The target was a DUF882 domain-containing protein, of which the sequence used here may represent a single domain.

Target sequence: MTKNFKLKEFECKCGCDMPLEVYENIIKLASQLQFLRDYTGRPITINSAYRCPEHNEKVGGSKTSQHLLGKAADITIQSLKPAEVFVLIEDLIDMGHMLQGGLGLYDTFVHYDIRKTKARWNG

The starting design was a 94-residue minibinder: QKYPYKVYTFLLRRKKGGSIIFIRVLERLVPEKDEEEYKEVLKDFEEFGKEFVEEAKNKGYEASVTILTVKAKSDGKRRKRLELVLRIRLPPSQ

Structure prediction before any mutation:
């Protein structure tokens, strides 16, 4: 995968196999998170990434969730507050260092996805 | 002050050729349905943010302010947490 990220960290919590298209998206997503890891020098925890349709429904996810496509990760960064992570990623996108996409601020984590179009929200 | 601000600071440094970024966060919790308190805190954050940016610019720094709100729970009660995120970016060292 990358220096600091293994494929297993992105797999669906249910343990199902991921489709080839999802795997290709995960490779791209992991490269973005690796840049963020290198930039901060701080470990990143992936709370959730790919969700198969069954698991996504079970956890109450949207039917149009980017997690279904392997394009999204819910993350924390060691010693940074979610609001700090949110603003940092926004800066890195503006600087052209990370791909544009969805960015959501939640109480305990940040959602980042590579949908290409800009989307911003808070929980 | 009834609702003191919490202040968190850290230094992010991009090695070699990158900018140094200082980020500071001020936080305030308000009851979810208290629109008066929410508006008051938002106004305070906006005023502080404007002063921060002007002072930083006067010192030759690139600065930005972002105000964020997120739903939160505190002591089992529903709240809104307002976050004032202050950023200063320094040009990269040679």
């Amino acid at each position: 995968m990358t220096k600091n990220f293994k494929l297993k960290e992105f797999e669906c919590k249910c343990g199902c196999d991921m489709p080839l298209e999802v795997y290709e998206n995960i490779i791209k997503l992991a490269s973005q998170l690796q840049f963020l890891r290198d930039y901060t020098g701080r470990p990143i925890t992936i709370n959730s990434a790919y969700r198969c349709p069954e698991h996504n429904e079970k956890v109450g996810g949207s039917k149009t969730s980017q997690h279904l496509l392997g394009k999204a990760a819910d993350i924390t960064i060691q010693s940074l507050k979610p609001a700090e992570v949110f603003v940092l990623i926004e800066d890195l996108i503006d600087m052209g260092h990370m791909l544009q996409g969805g960015l959501g601020l939640y109480d305990t984590f940040v959602h980042y996805d590579i949908r290409k179009t800009k989307a911003r929200w808070n929980g | 002050q009834k609702y003191p601000y919490k202040v968190y600071t850290f230094l992010l440094r991009r090695k070699k050729g990158g900018s140094i970024i200082f980020i500071r966060v001020l936080e305030r919790l308000v009851p979810e349905k208290d629109e008066e308190e929410y508006k008051e805190v938002l106004k305070d954050f906006e005023e502080f943010g404007k002063e921060f940016v002007e002072e930083a610019k006067n010192k030759g720094y690139e600065a930005s302010v972002t105000i964020l709100t997120v739903k939160a729970k505190s002591d089992g009660k529903r709240r809104k947490r307002l976050e004032l995120v202050l950023r200063i970016r320094l040009p990269p060292s040679q």

The target site comprised helical residues (Y39, T40 and much of A83 to M95), strand residues (L105, N122) and loop residues (R42, L80, K81, Y106, D107, G123). All structures and outcomes below were computed, and none was checked by experiment. Each candidate was compared with the template, the best design up to that point. The first template was the starting design, which could not be placed reliably on the target.

## R13I

The prediction for R13I was stronger binding. Exchanging a charged loop residue for a hydrophobic one gave the binder a defined pose, yet I13 made no persistent contact with the target, so the benefit was presumably indirect. This candidate became the template.

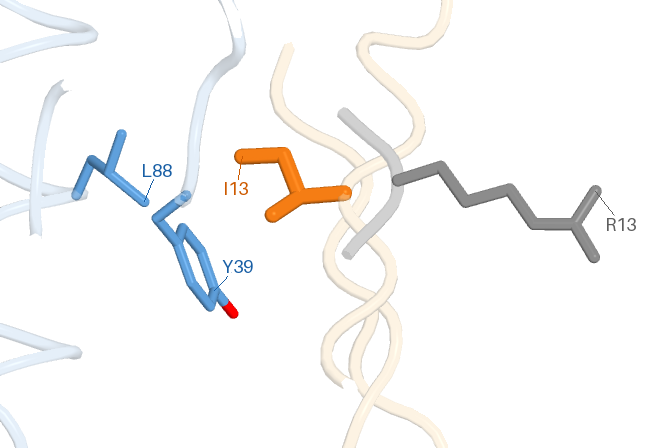
R13I near target Y39 and L88, with the old side chain in gray, the new one in orange and target residues in blue. Here and below, any dashes link polar atoms that lie close in one sampled model; the discussion ignores those that don't recur across predictions.

## I23D/R87T

The binder was altered by I23D/R87T, and its predicted grip loosened greatly. Binder I23, on strand 2, had rested against target E84 and L88, while binder R87, on strand 4, had touched target V87 and formed a salt bridge with D91. The candidate had no reliable pose. Placing a negative charge beside a glutamate and a leucine, or removing the ion pair, could each have been responsible.

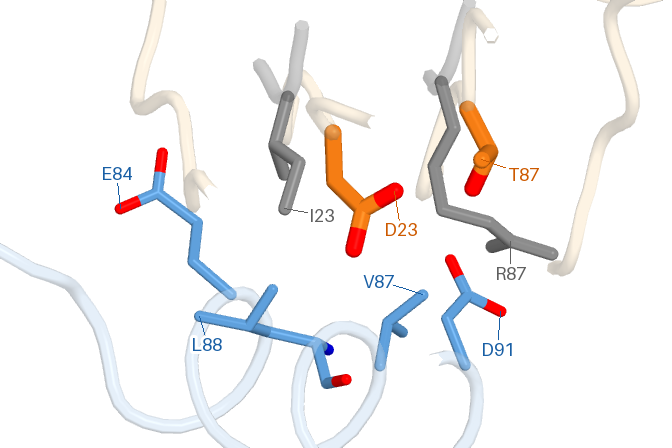
I23D/R87T, overlaid on the template pose, with target E84, V87, L88 and D91.

## I13V

With I13V, the modelled binder probably gripped the target less well. Neither isoleucine nor the smaller valine held a stable target contact from this loop, which left the possible difference unexplained. I13 was retained.

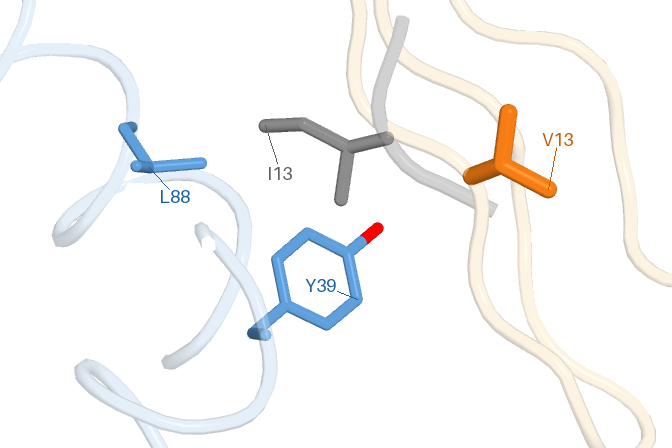
I13V near target Y39 and L88.

## V70Y/V85W

Following V70Y/V85W, the binder was expected to bind far less tightly. Binder V70, on strand 3, had lain against target L105, Y106 and D107, and binder V85, on strand 4, against target V87. No dependable pose remained. Large aromatic rings may have crowded the interface, although the two effects could not be separated.

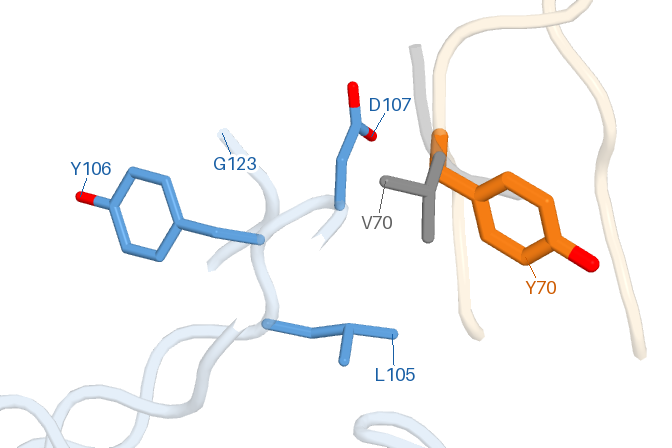
V70Y with target L105, Y106, D107 and G123.

## V70S/R81Y

For V70S/R81Y, the prediction was much weaker binding, and the pose became uncertain. Serine offered little nonpolar surface to the target patch that V70 had covered. Binder R81, on strand 4, had engaged target D107 through packing, a salt bridge and a hydrogen bond to its backbone, and tyrosine could not supply the charge. Either change might have sufficed.

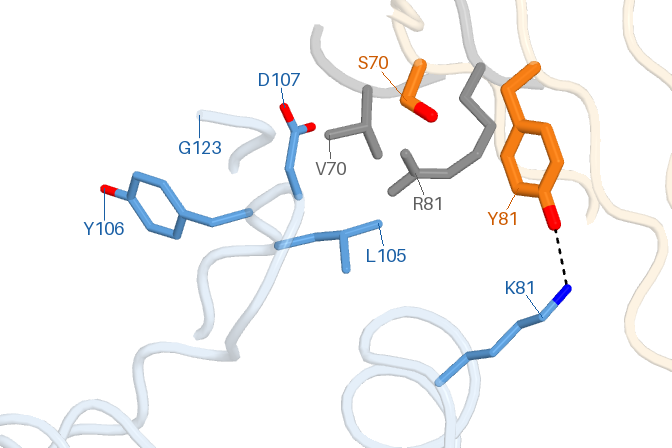
V70S/R81Y with target K81, L105, Y106, D107 and G123.

## S64K

The replacement S64K tightened the binder's predicted grip. Serine on strand 3 had made no lasting target contact, whereas the longer, positively charged lysine formed a salt bridge with target D91, a likely source of the gain. Binder L12 also acquired a backbone hydrogen bond to target R42, and binder I13 and T66 reached target L80 and V87, respectively, although binder V70 left target D107. The candidate became the template.

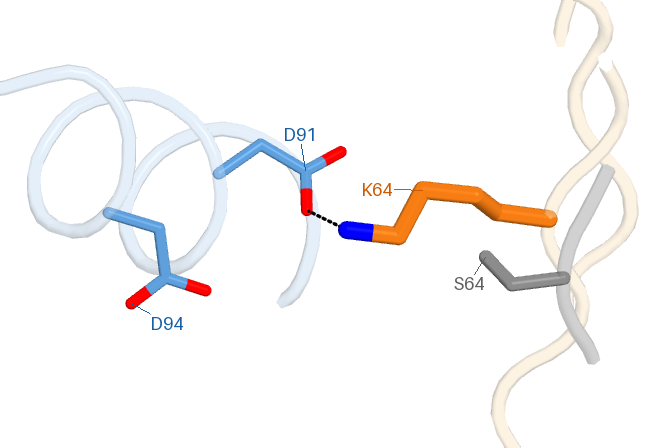
S64K with target D91 and D94.

## K15L/V70A

With K15L/V70A, the binder was predicted to grip far less well. Its loop residue K15 had leaned on target Y39, and its V70 on target L105 and Y106. The candidate could not be placed with confidence. Alanine may have left too little side chain for packing, but a contribution from K15L could not be excluded.

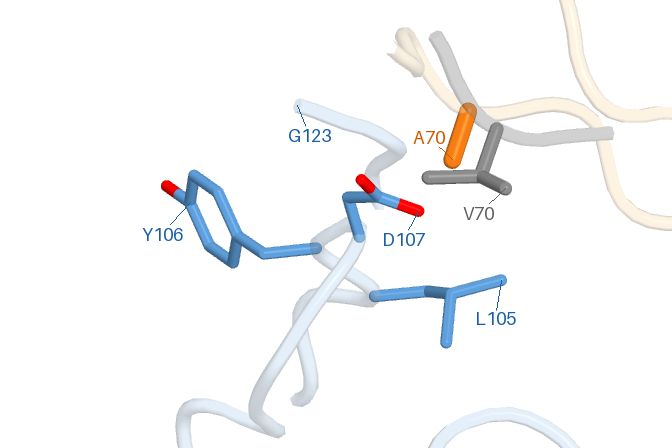
V70A with target L105, Y106, D107 and G123.

## R24Q/V85T

Following R24Q/V85T, computed binding was much weaker, with no settled pose. Binder R24, on strand 2, had only grazed target E84, while binder V85 had contacted target A83 and V87. Threonine resembles valine in shape but would bring a hydroxyl to this nonpolar patch. That was a plausible cause, as was removing a positive charge near E84.

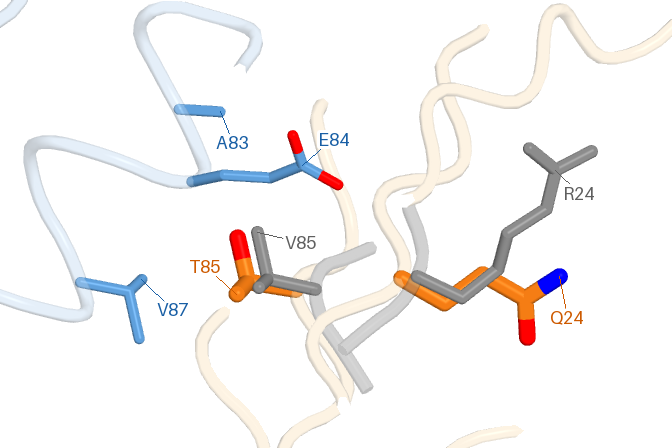
R24Q/V85T, overlaid on the template pose, with target A83, E84 and V87.

## R87H

The prediction for R87H was weaker binding. The binder's histidine still touched target V87 and D91 but, being shorter and mostly neutral, did not preserve the salt bridge. The recent contacts of binder L12 and I13 also disappeared. New contacts from binder F10 to target R42 and L80, and from binder K64 to target E90, evidently did not compensate, suggesting that the positive charge at 87 mattered.

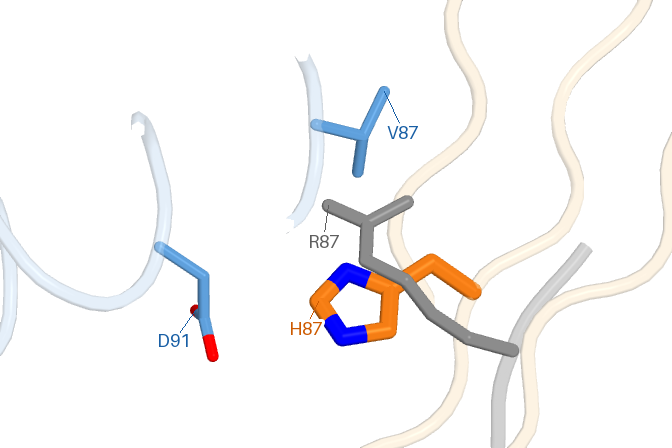
R87H with target V87 and D91.

## L11M

The binder was altered by L11M, which tightened its modelled grip. Leucine on strand 1 had brushed target R42, S79, L80 and E84, and methionine brushed only R42. Binder F10 now met target L80, and binder L12 met target Y39 and T40. In exchange, the L12 hydrogen bond was lost, as were the contacts of binder I13 with target L80 and binder V85 with target A83. The flexible methionine perhaps let its neighbours settle more favorably, and it was carried forward.

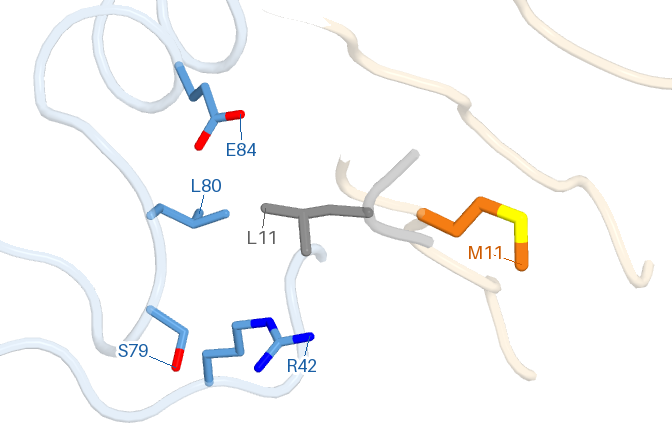
L11M with target R42, S79, L80 and E84.

## E83I

With E83I, the predicted grip was about the same. Isoleucine on binder strand 4 kept the contact with target A83 but lost the salt bridge to target K81, as did binder E27. Binder R81 lost its hydrogen bond to the target D107 backbone but also escaped the like charge of K81. These effects may have offset one another, and the template was unchanged.

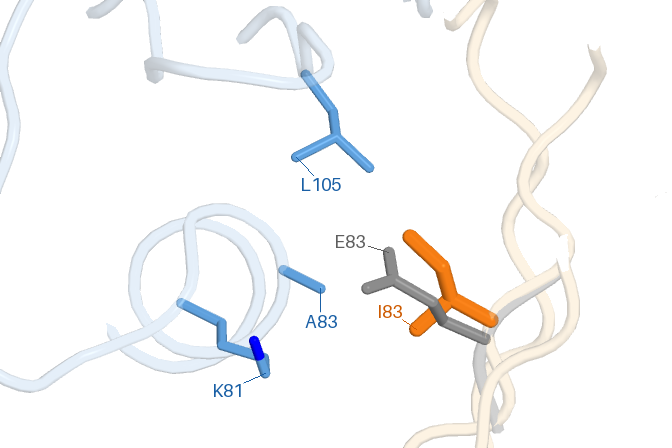
E83I with target K81, A83 and L105.

## K16P/V70P

Following K16P/V70P, the binder was expected to bind less tightly. Its loop position 16 had no stable target contact before or after, while P70 kept target L105 but lost Y106. The pose shifted: binder I20 gained contacts with target Y39, D91 and M95, binder R14 and I21 left Y39, and binder K71 lost its backbone hydrogen bond with target G123. Proline, which lacks an amide hydrogen and constrains the backbone, may have distorted strand 3.

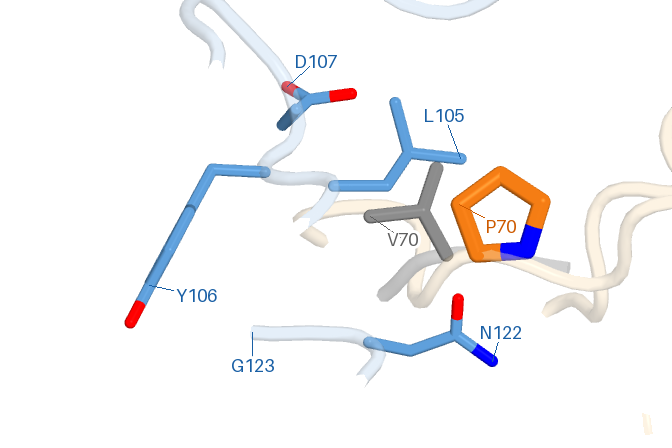
V70P with target L105, Y106, D107, N122 and G123.

## R14P/K73V

For R14P/K73V, the prediction was stronger binding. In the binder's loop, P14 lay against target Y39 as arginine had, and on strand 3, V73 skimmed target D107 as lysine had. Binder K64 gained a salt bridge with target E90, while binder I21 left Y39. Proline may have stiffened the loop and valine favored the strand, but neither could be credited alone. Both entered the template.

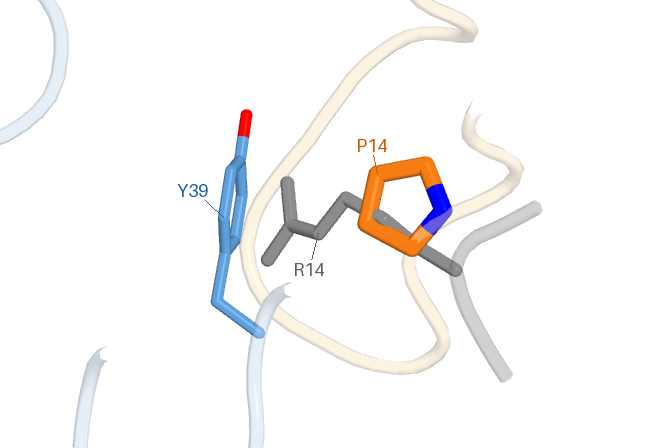
R14P with target Y39.

## V70P

The binder was next altered by V70P alone, and its predicted grip loosened greatly. Valine had contacted target L105, Y106 and D107, whereas proline left no trustworthy pose. Thus, in this template, changing position 70 was enough to undo the modelled interface, probably through both side-chain fit and strand geometry.

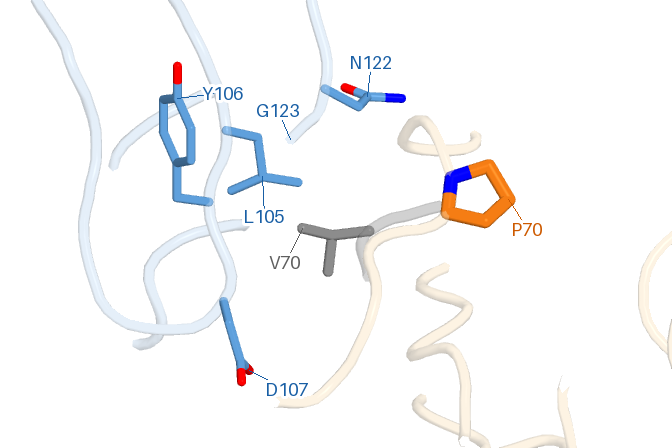
V70P, overlaid on the template pose, with target L105, Y106, D107, N122 and G123.

## K71L

With K71L, the modelled binder gripped the target far less well. The backbone hydrogen bond from strand 3 to target G123 survived, but packing against G123 was lost, as was the bridge from binder K64 to target E90. Lysine's length or charge may have suited the target's chain end, although these contact changes hardly explained so large an effect.

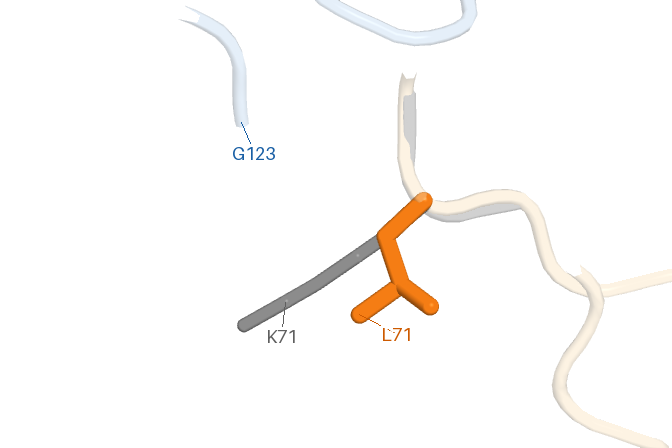
K71L with target G123.

## F10P

Following F10P, the binder was expected to bind far less tightly. Its phenylalanine had covered target R42 and L80, but proline made no sustained contact. The pose shifted, separating binder L12 from target Y39 and T40, and binder K64 from target E90. Proline probably both removed a useful aromatic surface and disturbed strand 1.

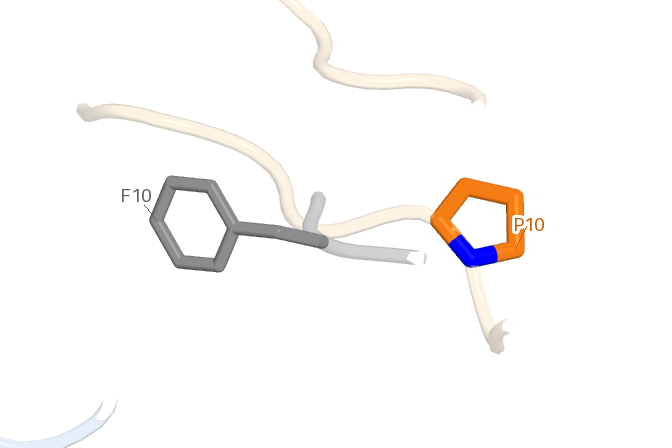
F10P, with the template binder overlaid on the new pose and no target residue near enough to be drawn.

## The resulting design and the target's preferences

The best design carried L11M/R13I/R14P/S64K/K73V. It had a confidently modelled interface and was predicted to bind far better than the starting design.

Final sequence: QKYPYKVYTFMLIPKKGGSIIFIRVLERLVPEKDEEEYKEVLKDFEEFGKEFVEEAKNKGYEAKVTILTVKAVSDGKRRKRLELVLRIRLPPSQ

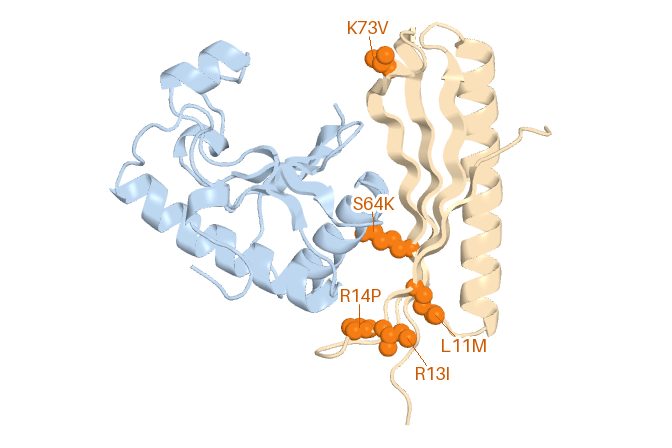
The final complex, with the target in pale blue, the binder in pale orange and side chains differing from the start as orange spheres.

The predictions favored a binder that presented nonpolar strand residues to the target: F10 against target R42 and L80, L12 against Y39 and T40, I23 against L88, V70 against L105 to D107, and V85 against V87. Binder L68 also covered target A83, F86 and L105, though it was never varied. Long, positive side chains were favored at binder positions 64 and 87, facing the acidic E90 and D91 of the target helix. Lysine was preferred to leucine at binder position 71, whose backbone paired with target G123, and binder R81 complemented target D107. The salt bridges to target K81 appeared dispensable. Binder M11 and I13 were favored despite little direct contact.

The predictions argued against proline at binder strand positions 10 and 70, although it was accommodated at loop position 14. They also discouraged aromatic or polar replacements of V70 and V85, alanine at 70 and aspartate at 23, with the reservation that each of these was tested only alongside another replacement.